Designing an antibody Fv against an Acidobacteriota PIN domain nuclease

The target is a PIN domain nuclease from an Acidobacteriota bacterium, possibly one domain of the full protein.

Target sequence: MFRLISRRIKLSLDTNVLVYVYDLSAGVKCSRAQELTSELWDLRKGVVSTQVLQELYIALRRRLKIPVSIADASGIVRDYFEWEVVINSRDSIIRAAELEARYKISFWDGLILQAAERAGADLMYSEDLSHGQIYGNVKVLNPFTDS

Starting Fv, with VH and VL each numbered sequentially: VH: QVQLPESGPRLVKPSETLSLTCSVSGESVTKFLVEWTWIRQHPGKGLEWIGNINNRGVPYYSPSLKTRLTISIDTSKNQFYLRLNSATAADTAVYYCARMSQLEKRIRIIHLAMDVWGQGTTVTVSS VL: DIVMTQSPLSLPVTPGEPASISCRSSQSLLLSRSNNLLDWYLQKPGQSPQLLIYLASNRASGVPDRFSGSGSGTYFTLKISRVEAEDVGVYYCMQSRHLPRTFGQGTKVEIK

Modelled complex:
Amino acid sequence: MFRLISRRIKLSLDTNVLVYVYDLSAGVKCSRAQELTSELWDLRKGVVSTQVLQELYIALRRRLKIPVSIADASGIVRDYFEWEVVINSRDSIIRAAELEARYKISFWDGLILQAAERAGADLMYSEDLSHGQIYGNVKVLNPFTDS
Amino acid sequence: QVQLPESGPRLVKPSETLSLTCSVSGESVTKFLVEWTWIRQHPGKGLEWIGNINNRGVPYYSPSLKTRLTISIDTSKNQFYLRLNSATAADTAVYYCARMSQLEKRIRIIHLAMDVWGQGTTVTVSS
Amino acid sequence: DIVMTQSPLSLPVTPGEPASISCRSSQSLLLSRSNNLLDWYLQKPGQSPQLLIYLASNRASGVPDRFSGSGSGTYFTLKISRVEAEDVGVYYCMQSRHLPRTFGQGTKVEIK
């Protein structure tokens, strides 16, 4: 693995990776997600979009077996305001559609990917997209594999 | 104010099951970013981690006790439990329950520490 | 299992003087560059343990500022800048980096 030097590379996270940070029942994936996010906090190289933060909020409120309170979920989301937060614009919609057509991915995944592109992120961690594939200008890695 | 009184039989016969209850007051056992913990301390000895159960009911056990140990949670009673089968004299100890909670205000680090402890209950395993 | 080794095991102190306890782990406790999953607890005579320090260096709520923690990786120190009579008891380090969670053997701090 390439942890040889201090990285200057921005990294974006897919929503499910962030959800694992707070899902203590996810075992190894929870631990791995906590390692990744802790490192991004230390390096100040994390990127998220307003979409990812909105999806995180809903996952905390609705998807976990025991729902998180509005106050706690809002507090969690607010802490990510220290990261680079990409606000989706009208051009974001068109770029997401282009990525959907080109790579046969969902519009919503395209929307996350274009936000990473706009921030100049070199990598995005995602469980669901193809490990090692380049989408537009962003390489996607699955953080829960050994490769 | 969170309180964690332990309860259960103070004397257990060898080969029987050691069963303890931790009653949680002042907050829900399902509270976010909290795990519920059992610790024991043998006479004149140090502290030993036995296991945890998270707020979603998933337990984690010390490997040395794993084959005999069950930790469970009852959300309707706001309690969590320790069950240690096939007790021997070596299980004689003071047993503590504790809350592991997130103390760092910023979520940069998710780390749970035992910030609230019960008063402890002595369990003796003998004939 | 990560072995946690404390030194000294017994520490007689004079009130007003500094005290220092070390804790060494058989493996690194770093989660990331700056995060060490090492906590310190104090068990006063006849009492349940209480949290003093979490993440190697952060004082828990209500812990006096004469207590401080430091260290990284495999070596950690708890310092008491001026020992008071109420500080007697057994001090434990504990790691949460790898399961099972493990404690050091304890350091008994006592007057004289």
């Amino acid at each position: 693995m390439f942890r040889l030097i201090s990285r200057r590379i921005k990294l974006s996270l897919d929503t499910n990776v962030l959800v694992y940070v707070y899902d203590l029942s996810a075992g190894v994936k929870c631990s791995r997600a906590q390692e990744l996010t802790s490192e991004l906090w230390d390096l100040r190289k994390g990127v998220v979009s307003t979409q990812v933060l909105q999806e995180l909020y809903i996952a905390l409120r609705r998807r976990l077996k025991i729902p998180v309170s509005i106050a706690d979920a809002s507090g969690i989301v607010r802490d990510y305001f220290e990261w680079e937060v990409v606000i989706n614009s009208r051009d974001s919609i068109i770029r997401a559609a282009e990525l959907e057509a080109r790579y046969k991915i969902s519009f919503w995944d395209g929307l996350i990917l274009q936000a990473a592109e706009r921030a100049g992120a070199d990598l995005m961690y995602s469980e669901d997209l193809s490990h090692g594939q380049i989408y537009g200008n962003v390489k996607v890695l699955n953080p829960f594999t050994d490769s | 104010q969170v309180q964690l009184p332990e309860s259960g039989p103070r004397l257990v016969k060898p080969s029987e099951t050691l069963s303890l209850t931790c009653s949680v007051s002042g907050e829900s056992v399902t509270k976010f970013l909290v795990e519920w913990t059992w610790i024991r301390q043998h006479p004149g000895k140090g502290l030993e981690w036995i296991g945890n159960i998270n707020n979603r009911g998933v337990p984690y056990y010390s490997p040395s006790l794993k084959t005999r140990l069950t930790i469970s949670i009852d959300t309707s009673k706001n309690q969590f439990y320790l069950r240690l089968n096939s007790a021997t004299a070596a299980d004689t100890a003071v047993y503590y329950c504790a809350r592991m909670s997130q103390l760092e205000k910023r979520i940069r680090i998710i780390h749970l520490a035992m910030d609230v402890w019960g008063q402890g209950t002595t369990v003796t395993v003998s004939s | 299992d990560i072995v946690m080794t404390q030194s000294p095991l017994s520490l007689p102190v004079t009130p007003g003087e500094p005290a220092s306890i070390s804790c060494r782990s058989s493996q690194s406790l770093l989660l990331s560059r700056s995060n060490n999953l090492l906590d310190w607890y104090l068990q006063k005579p006849g009492q349940s343990p209480q949290l003093l320090i979490y993440l190697a260096s952060n004082r828990a709520s209500g812990v006096p500022d004469r207590f401080s923690g430091s260290g990284s990786g495999t070596y950690f120190t708890l310092k008491i800048s001026r020992v008071e009579a109420e500080d007697v008891g057994v001090y434990y380090c504990m790691q949460s980096r790898h399961l099972p969670r493990t404690f050091g053997q304890g350091t008994k701090v006592e007057i004289k």

All structures and binding effects here are model predictions, and experiments might show something different.

Round 1 introduces VH F32V/L33M/N54S/I107M, and predicted affinity is lower than for the starting design, which serves as the reference. The substitutions span all three VH loops, shrinking side chains at 32 in CDR-H1 and 54 in CDR-H2 and placing flexible methionines at 33 in CDR-H1 and 107 in CDR-H3. The model cannot settle on a binding orientation for either design, so there are no dependable contacts to explain the difference.

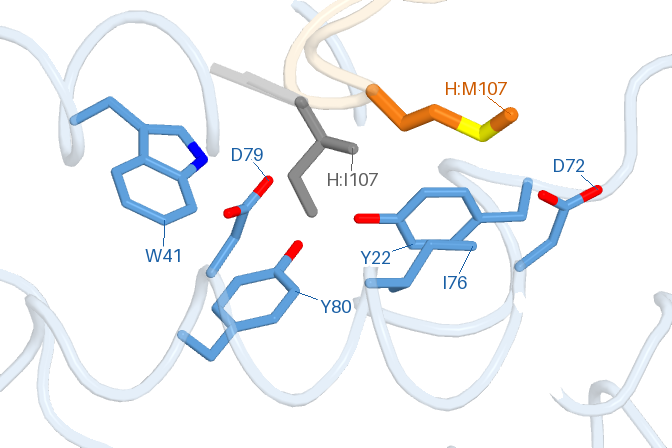
VH I107M is shown near target Y22, I76 and D79, with the old side chain in gray, the new one in orange and target residues in blue. Each close-up shows one of several predicted models, with close polar atoms joined by dashes; the text follows the consensus of the predictions, so the two can differ.

In round 2, VL S32Y makes the Fv less likely to bind, by the model. A small hydroxyl side chain in CDR-L1 becomes a large aromatic one. Placement on the target remains uncertain, so the loss has no structural explanation, and the starting design stays the reference.

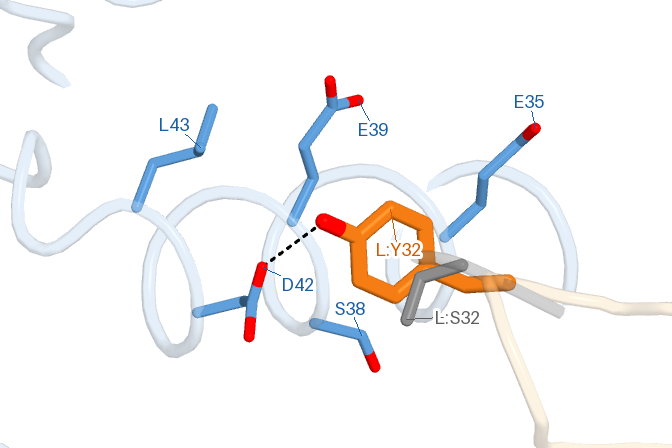
VL S32Y is shown with target S38, E39 and D42.

Round 3 tests VH N54V, and predicted affinity increases sharply. The Fv now adopts a well-defined pose, with the new CDR-H2 valine resting against target L24. Valine is close to asparagine in size but nonpolar, so it can cover a leucine without burying an amide that needs hydrogen-bond partners. That small hydrophobic match plausibly helps anchor the whole interface. This design becomes the reference.

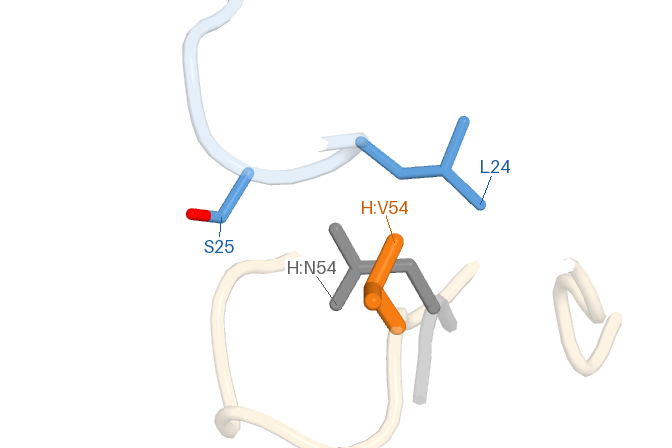
VH N54V is shown with target L24 and S25.

VH R108Y, in round 4, is expected to reduce affinity. In the reference, this CDR-H3 arginine lies against target W41 and forms a salt bridge with target E82. Tyrosine keeps the tryptophan contact but has no charge to offer the glutamate. The aromatic ring apparently adds too little to make up for what arginine provides here, and the substitution is dropped.

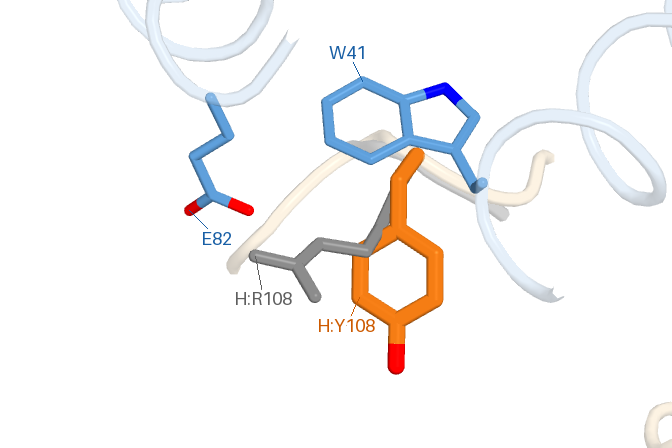
VH R108Y is shown with target W41 and E82.

With VL S32R in round 5, predicted affinity is much lower. The reference serine sits against target S38 and hydrogen bonds to target D42, whereas the variant has no reliable pose at all. A positive charge might seem attractive beside an aspartate, but serine makes its bond at short range, and a long arginine probably cannot fit the same space.

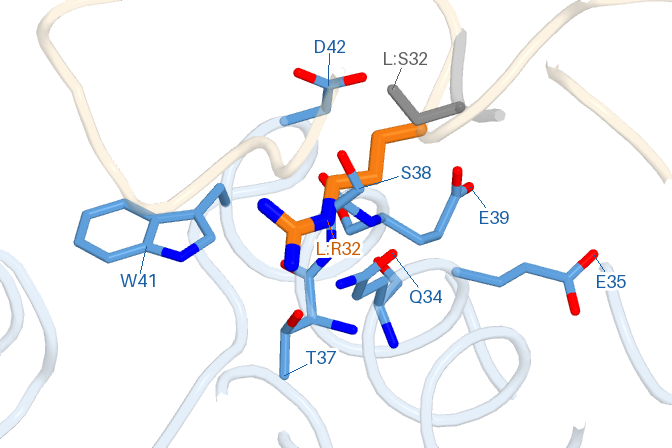
VL S32R, laid onto the earlier design's pose, is shown with target S38, E39 and D42.

Round 6 tries VL S32K, which is predicted to diminish binding greatly. Again the model loses the pose in which serine meets target S38 and D42. Lysine has a slimmer tip than arginine but is still long, so the two results suggest that a close fit matters more here than complementary charge. The reference keeps its serine.

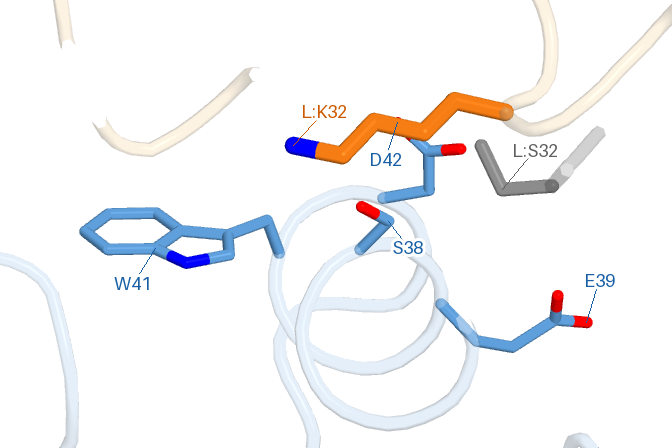
VL S32K is shown with target S38, E39, W41 and D42.

Round 7 combines VH R106K/I110L with VL S34A/N35T, and predicted affinity decreases. In CDR-H3, residue 106 goes from grazing target D79 to forming a salt bridge with target E82, while residue 110 keeps target Q34 but trades target Y22 for V21. In CDR-L1, S34 hydrogen bonds to target D42, including through a backbone group, whereas alanine only brushes it. Residue 35 shifts its faint contact from target D42 to S38.

Elsewhere, VH L112 gains contact with target L24, VL L31 reaches target Q34 and VL S32 bonds to target S38, while VH V58 leaves target S25. The missing bonds to target D42 are a plausible cost, but no single substitution can be blamed, and none is kept.

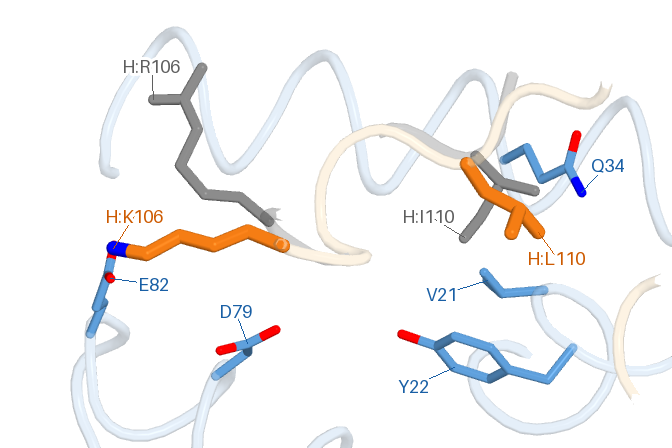
VH I110L and R106K are shown with target V21, Y22, Q34, D79 and E82.

After VH I110F in round 8, the Fv is less likely to bind, by the model. Phenylalanine retains the isoleucine's contacts with target Y22 and Q34 and adds target V21, but the backbone hydrogen bond between VH I107 and target D79 disappears. The larger ring may nudge CDR-H3 out of position, so that touching more of the target costs an interaction nearby. Isoleucine stays.

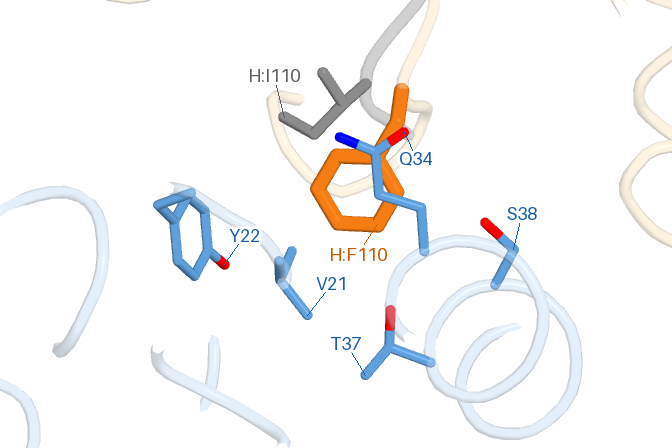
VH I110F is shown with target V21, Y22 and Q34.

Round 9 makes VH R56Q, which is predicted to boost binding substantially. The CDR-H2 arginine lies against target K65 and I66, putting a positive side chain beside a lysine. Glutamine keeps the contact with target I66, adds target S25 and hydrogen bonds to the backbone of target K65 and I66. A shorter, neutral amide likely suits this loop because it engages exposed backbone without charge repulsion. The design carrying VH N54V/R56Q is the new reference.

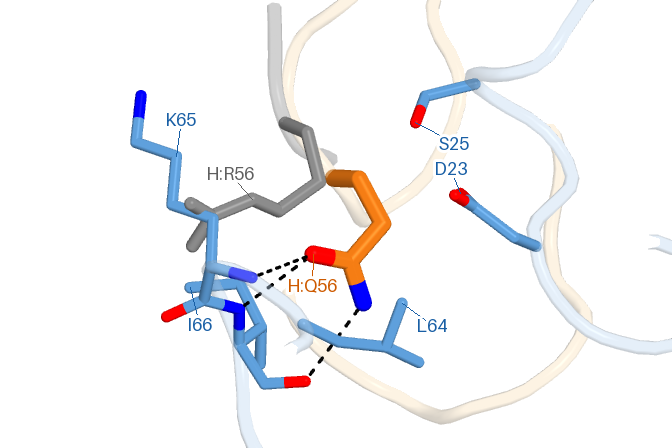
VH R56Q is shown with target S25, K65 and I66.

For round 10, VH T30F/L33I/L112V is paired with VL S32D, and predicted affinity is far lower. In the reference, VH T30 contacts target I66, VH L33 lies against target L24, and VH L112 just reaches that same leucine. VL S32 hydrogen bonds to target S38 and D42. The variant has no dependable pose. An aspartate beside target E39 and D42 could be repelled, though added bulk at VH 30 or reshaped leucines could also contribute. The set is discarded.

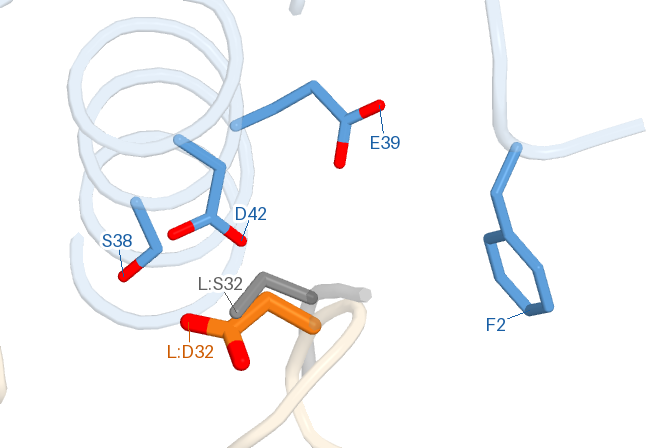
VL S32D is shown with target S38, E39 and D42.

VH L33G/V58E/Y60R/R108Y, in round 11, is expected to reduce affinity severely, and the model cannot place this Fv with confidence. The replaced residues all make contacts in the reference: VH L33 with target L24, VH V58 with target S25, and VH R108 with target W41. VH Y60 rests on target G27 and hydrogen bonds to the backbone of target L24 and G27. Removing a leucine side chain and adding charges around this loop probably disrupts a close, uncharged fit. R108Y is already unfavorable alone in round 4, so the causes cannot be separated, and the reference stands.

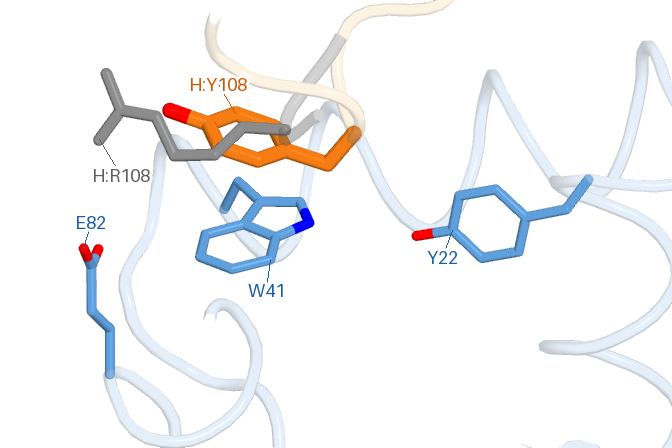
VH R108Y, laid onto the earlier design's pose, is shown with target Y22, W41 and E82.

Round 12 tests VH V54F, and predicted affinity decreases steeply. Phenylalanine touches target L24 and S25 just as valine does, but its surroundings change. VH Y60 loses its hydrogen bonds to the backbone of target L24 and G27, and VH I107 loses its backbone bond to target D79. A new backbone bond between VH R108 and target S38 apparently does not compensate. Together with round 3, this suggests that position 54 needs a side chain that is compact as well as nonpolar. Valine is retained.

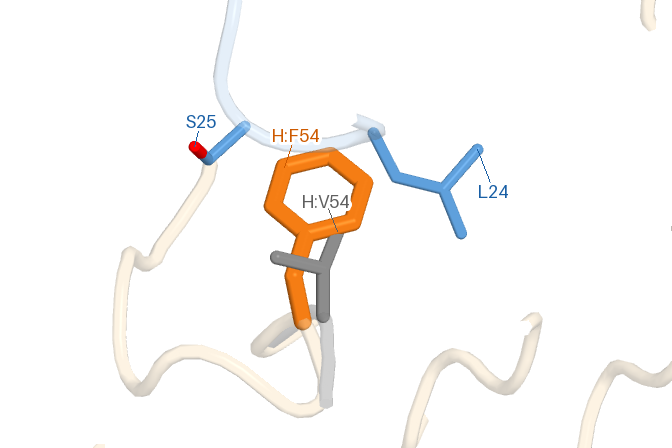
VH V54F is shown with target L24 and S25.

In round 13, VH N55I is predicted to diminish binding. This CDR-H2 asparagine only skims target L24 and I66, and isoleucine makes firmer contact with I66. However, VH Q56 loses its own contact with target I66 and now leans on target K65 without bonding to its backbone. VH Y60 also loses its bond to the backbone of target L24, while VH I109 gains contact with target S38. The isoleucine seems to crowd out a more useful neighbor, and it is not kept.

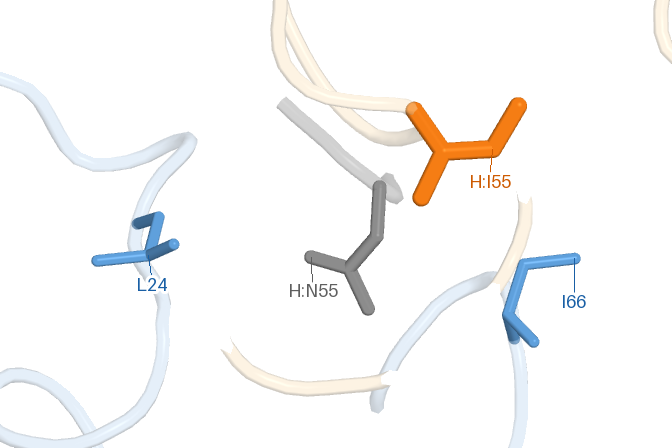
VH N55I is shown with target L24 and I66.

Round 14 brings VH V34T/I107Y/R108T/I109V, and predicted affinity is higher. In CDR-H3, tyrosine at 107 gives up the isoleucine's contact with target Y22, keeps target I76 and the backbone bond to target D79, and adds contact with target G75 and a hydrogen bond to target D72. A ring with a polar tip is well suited to a helix face that mixes nonpolar and acidic groups. Threonine at 108 maintains contact with target W41 and also meets target D79.

Residue 34 in CDR-H1 and residue 109 remain marginal, near target L24 and S38 respectively. Meanwhile, VH R106 gains a salt bridge with target D79, and VH L112 settles against target L24. The gain belongs to the set as a whole, and all four substitutions enter the reference.

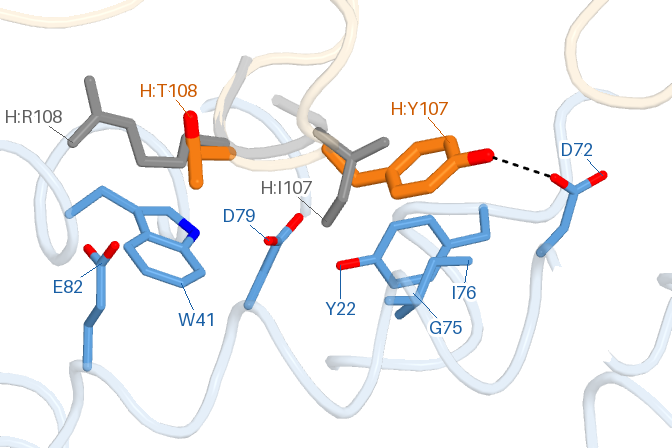
VH I107Y and R108T are shown with target W41, D72, G75, I76 and D79.

With VH V58N and VL S32Q/S34L/R97F in round 15, the Fv is much less likely to bind, by the model. VH 58 no longer holds target S25. VL 32 exchanges its hydrogen bonds to target S38 and D42 for one to the backbone of target E35, and leucine at VL 34 touches target D42 without bonding to it. In CDR-L3, phenylalanine at 97 loses the salt bridge with target E35 and finds no stable partner.

VL R33 gains a salt bridge with target D42, but VH V54 leaves target S25, and VH Q56, though touching target K65, loses its bonds to the backbone of K65 and I66. Polar anchors are lost on both chains, which probably explains the drop, and the set is rejected.

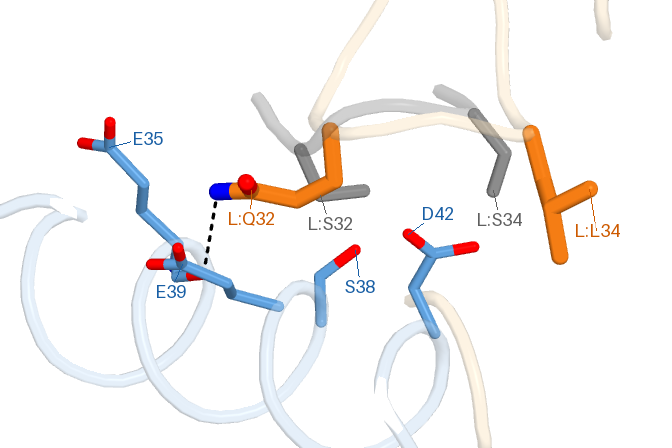
VL S32Q and S34L are shown with target E35, S38, E39 and D42.

Round 16 makes VL L30A, and predicted affinity is essentially unchanged. Neither leucine nor alanine at this CDR-L1 position makes lasting contact with the target, which is consistent with the lack of effect. The reference stays as it is.

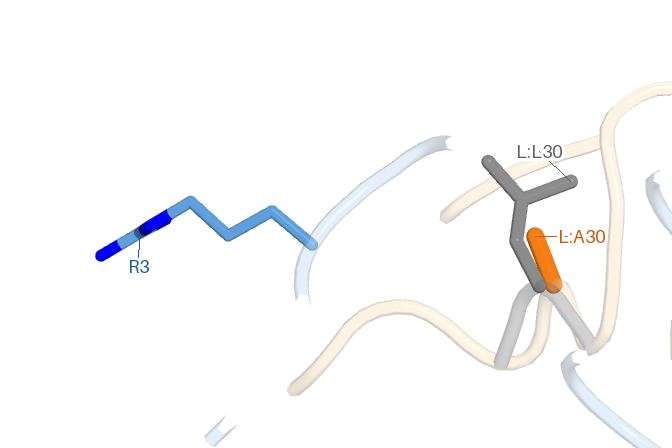
VL L30A is shown with target R3.

The best design overall is the one from round 14. It carries VH V34T/N54V/R56Q/I107Y/R108T/I109V with an unchanged VL, has a confidently modelled interface, and has much higher predicted affinity than the start.

Final Fv: VH: QVQLPESGPRLVKPSETLSLTCSVSGESVTKFLTEWTWIRQHPGKGLEWIGNIVNQGVPYYSPSLKTRLTISIDTSKNQFYLRLNSATAADTAVYYCARMSQLEKRYTVIHLAMDVWGQGTTVTVSS VL: DIVMTQSPLSLPVTPGEPASISCRSSQSLLLSRSNNLLDWYLQKPGQSPQLLIYLASNRASGVPDRFSGSGSGTYFTLKISRVEAEDVGVYYCMQSRHLPRTFGQGTKVEIK

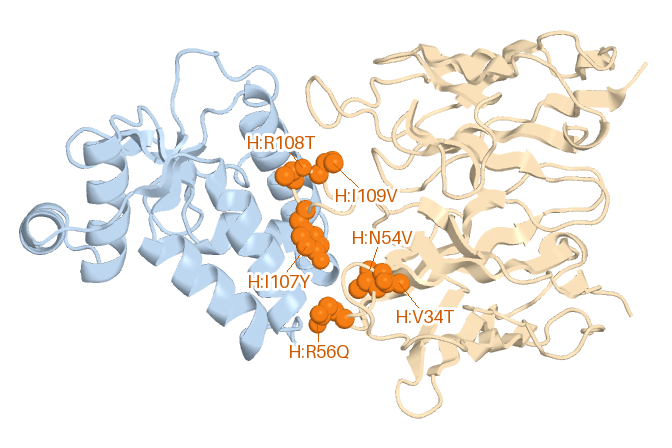
The whole final complex is shown with the target in pale blue, the binder in pale orange and side chains that differ from the start as orange spheres.

Around target L24 and S25, the predictions favor a compact nonpolar residue at VH 54, supported by VH L33, V58 and L112, with VH Y60 bonding to the target backbone. Beside target K65 and I66, they favor a neutral amide at VH 56. Valine at 54 and glutamine at 56 have the clearest support, since each brings a large predicted gain alone.

Along the target surface from D72 to E82, the favored CDR-H3 combines a positive charge at VH 106, tyrosine at 107 and threonine at 108 against target W41, although that evidence comes from combined substitutions. VH F32 and I110 provide nonpolar cover for target Y22. The acidic helix bearing target E35, E39 and D42 is best met, in the model, by small hydrogen-bonding serines at VL 32 and 34, with arginines at VL 33 and 97 supplying salt bridges.

The predictions argue against long or bulky side chains at VL 32, phenylalanine at VH 54 or 110, isoleucine at VH 55 and tyrosine at VH 108. Overall, they favor side chains that fit closely while leaving their neighbors' hydrogen bonds intact.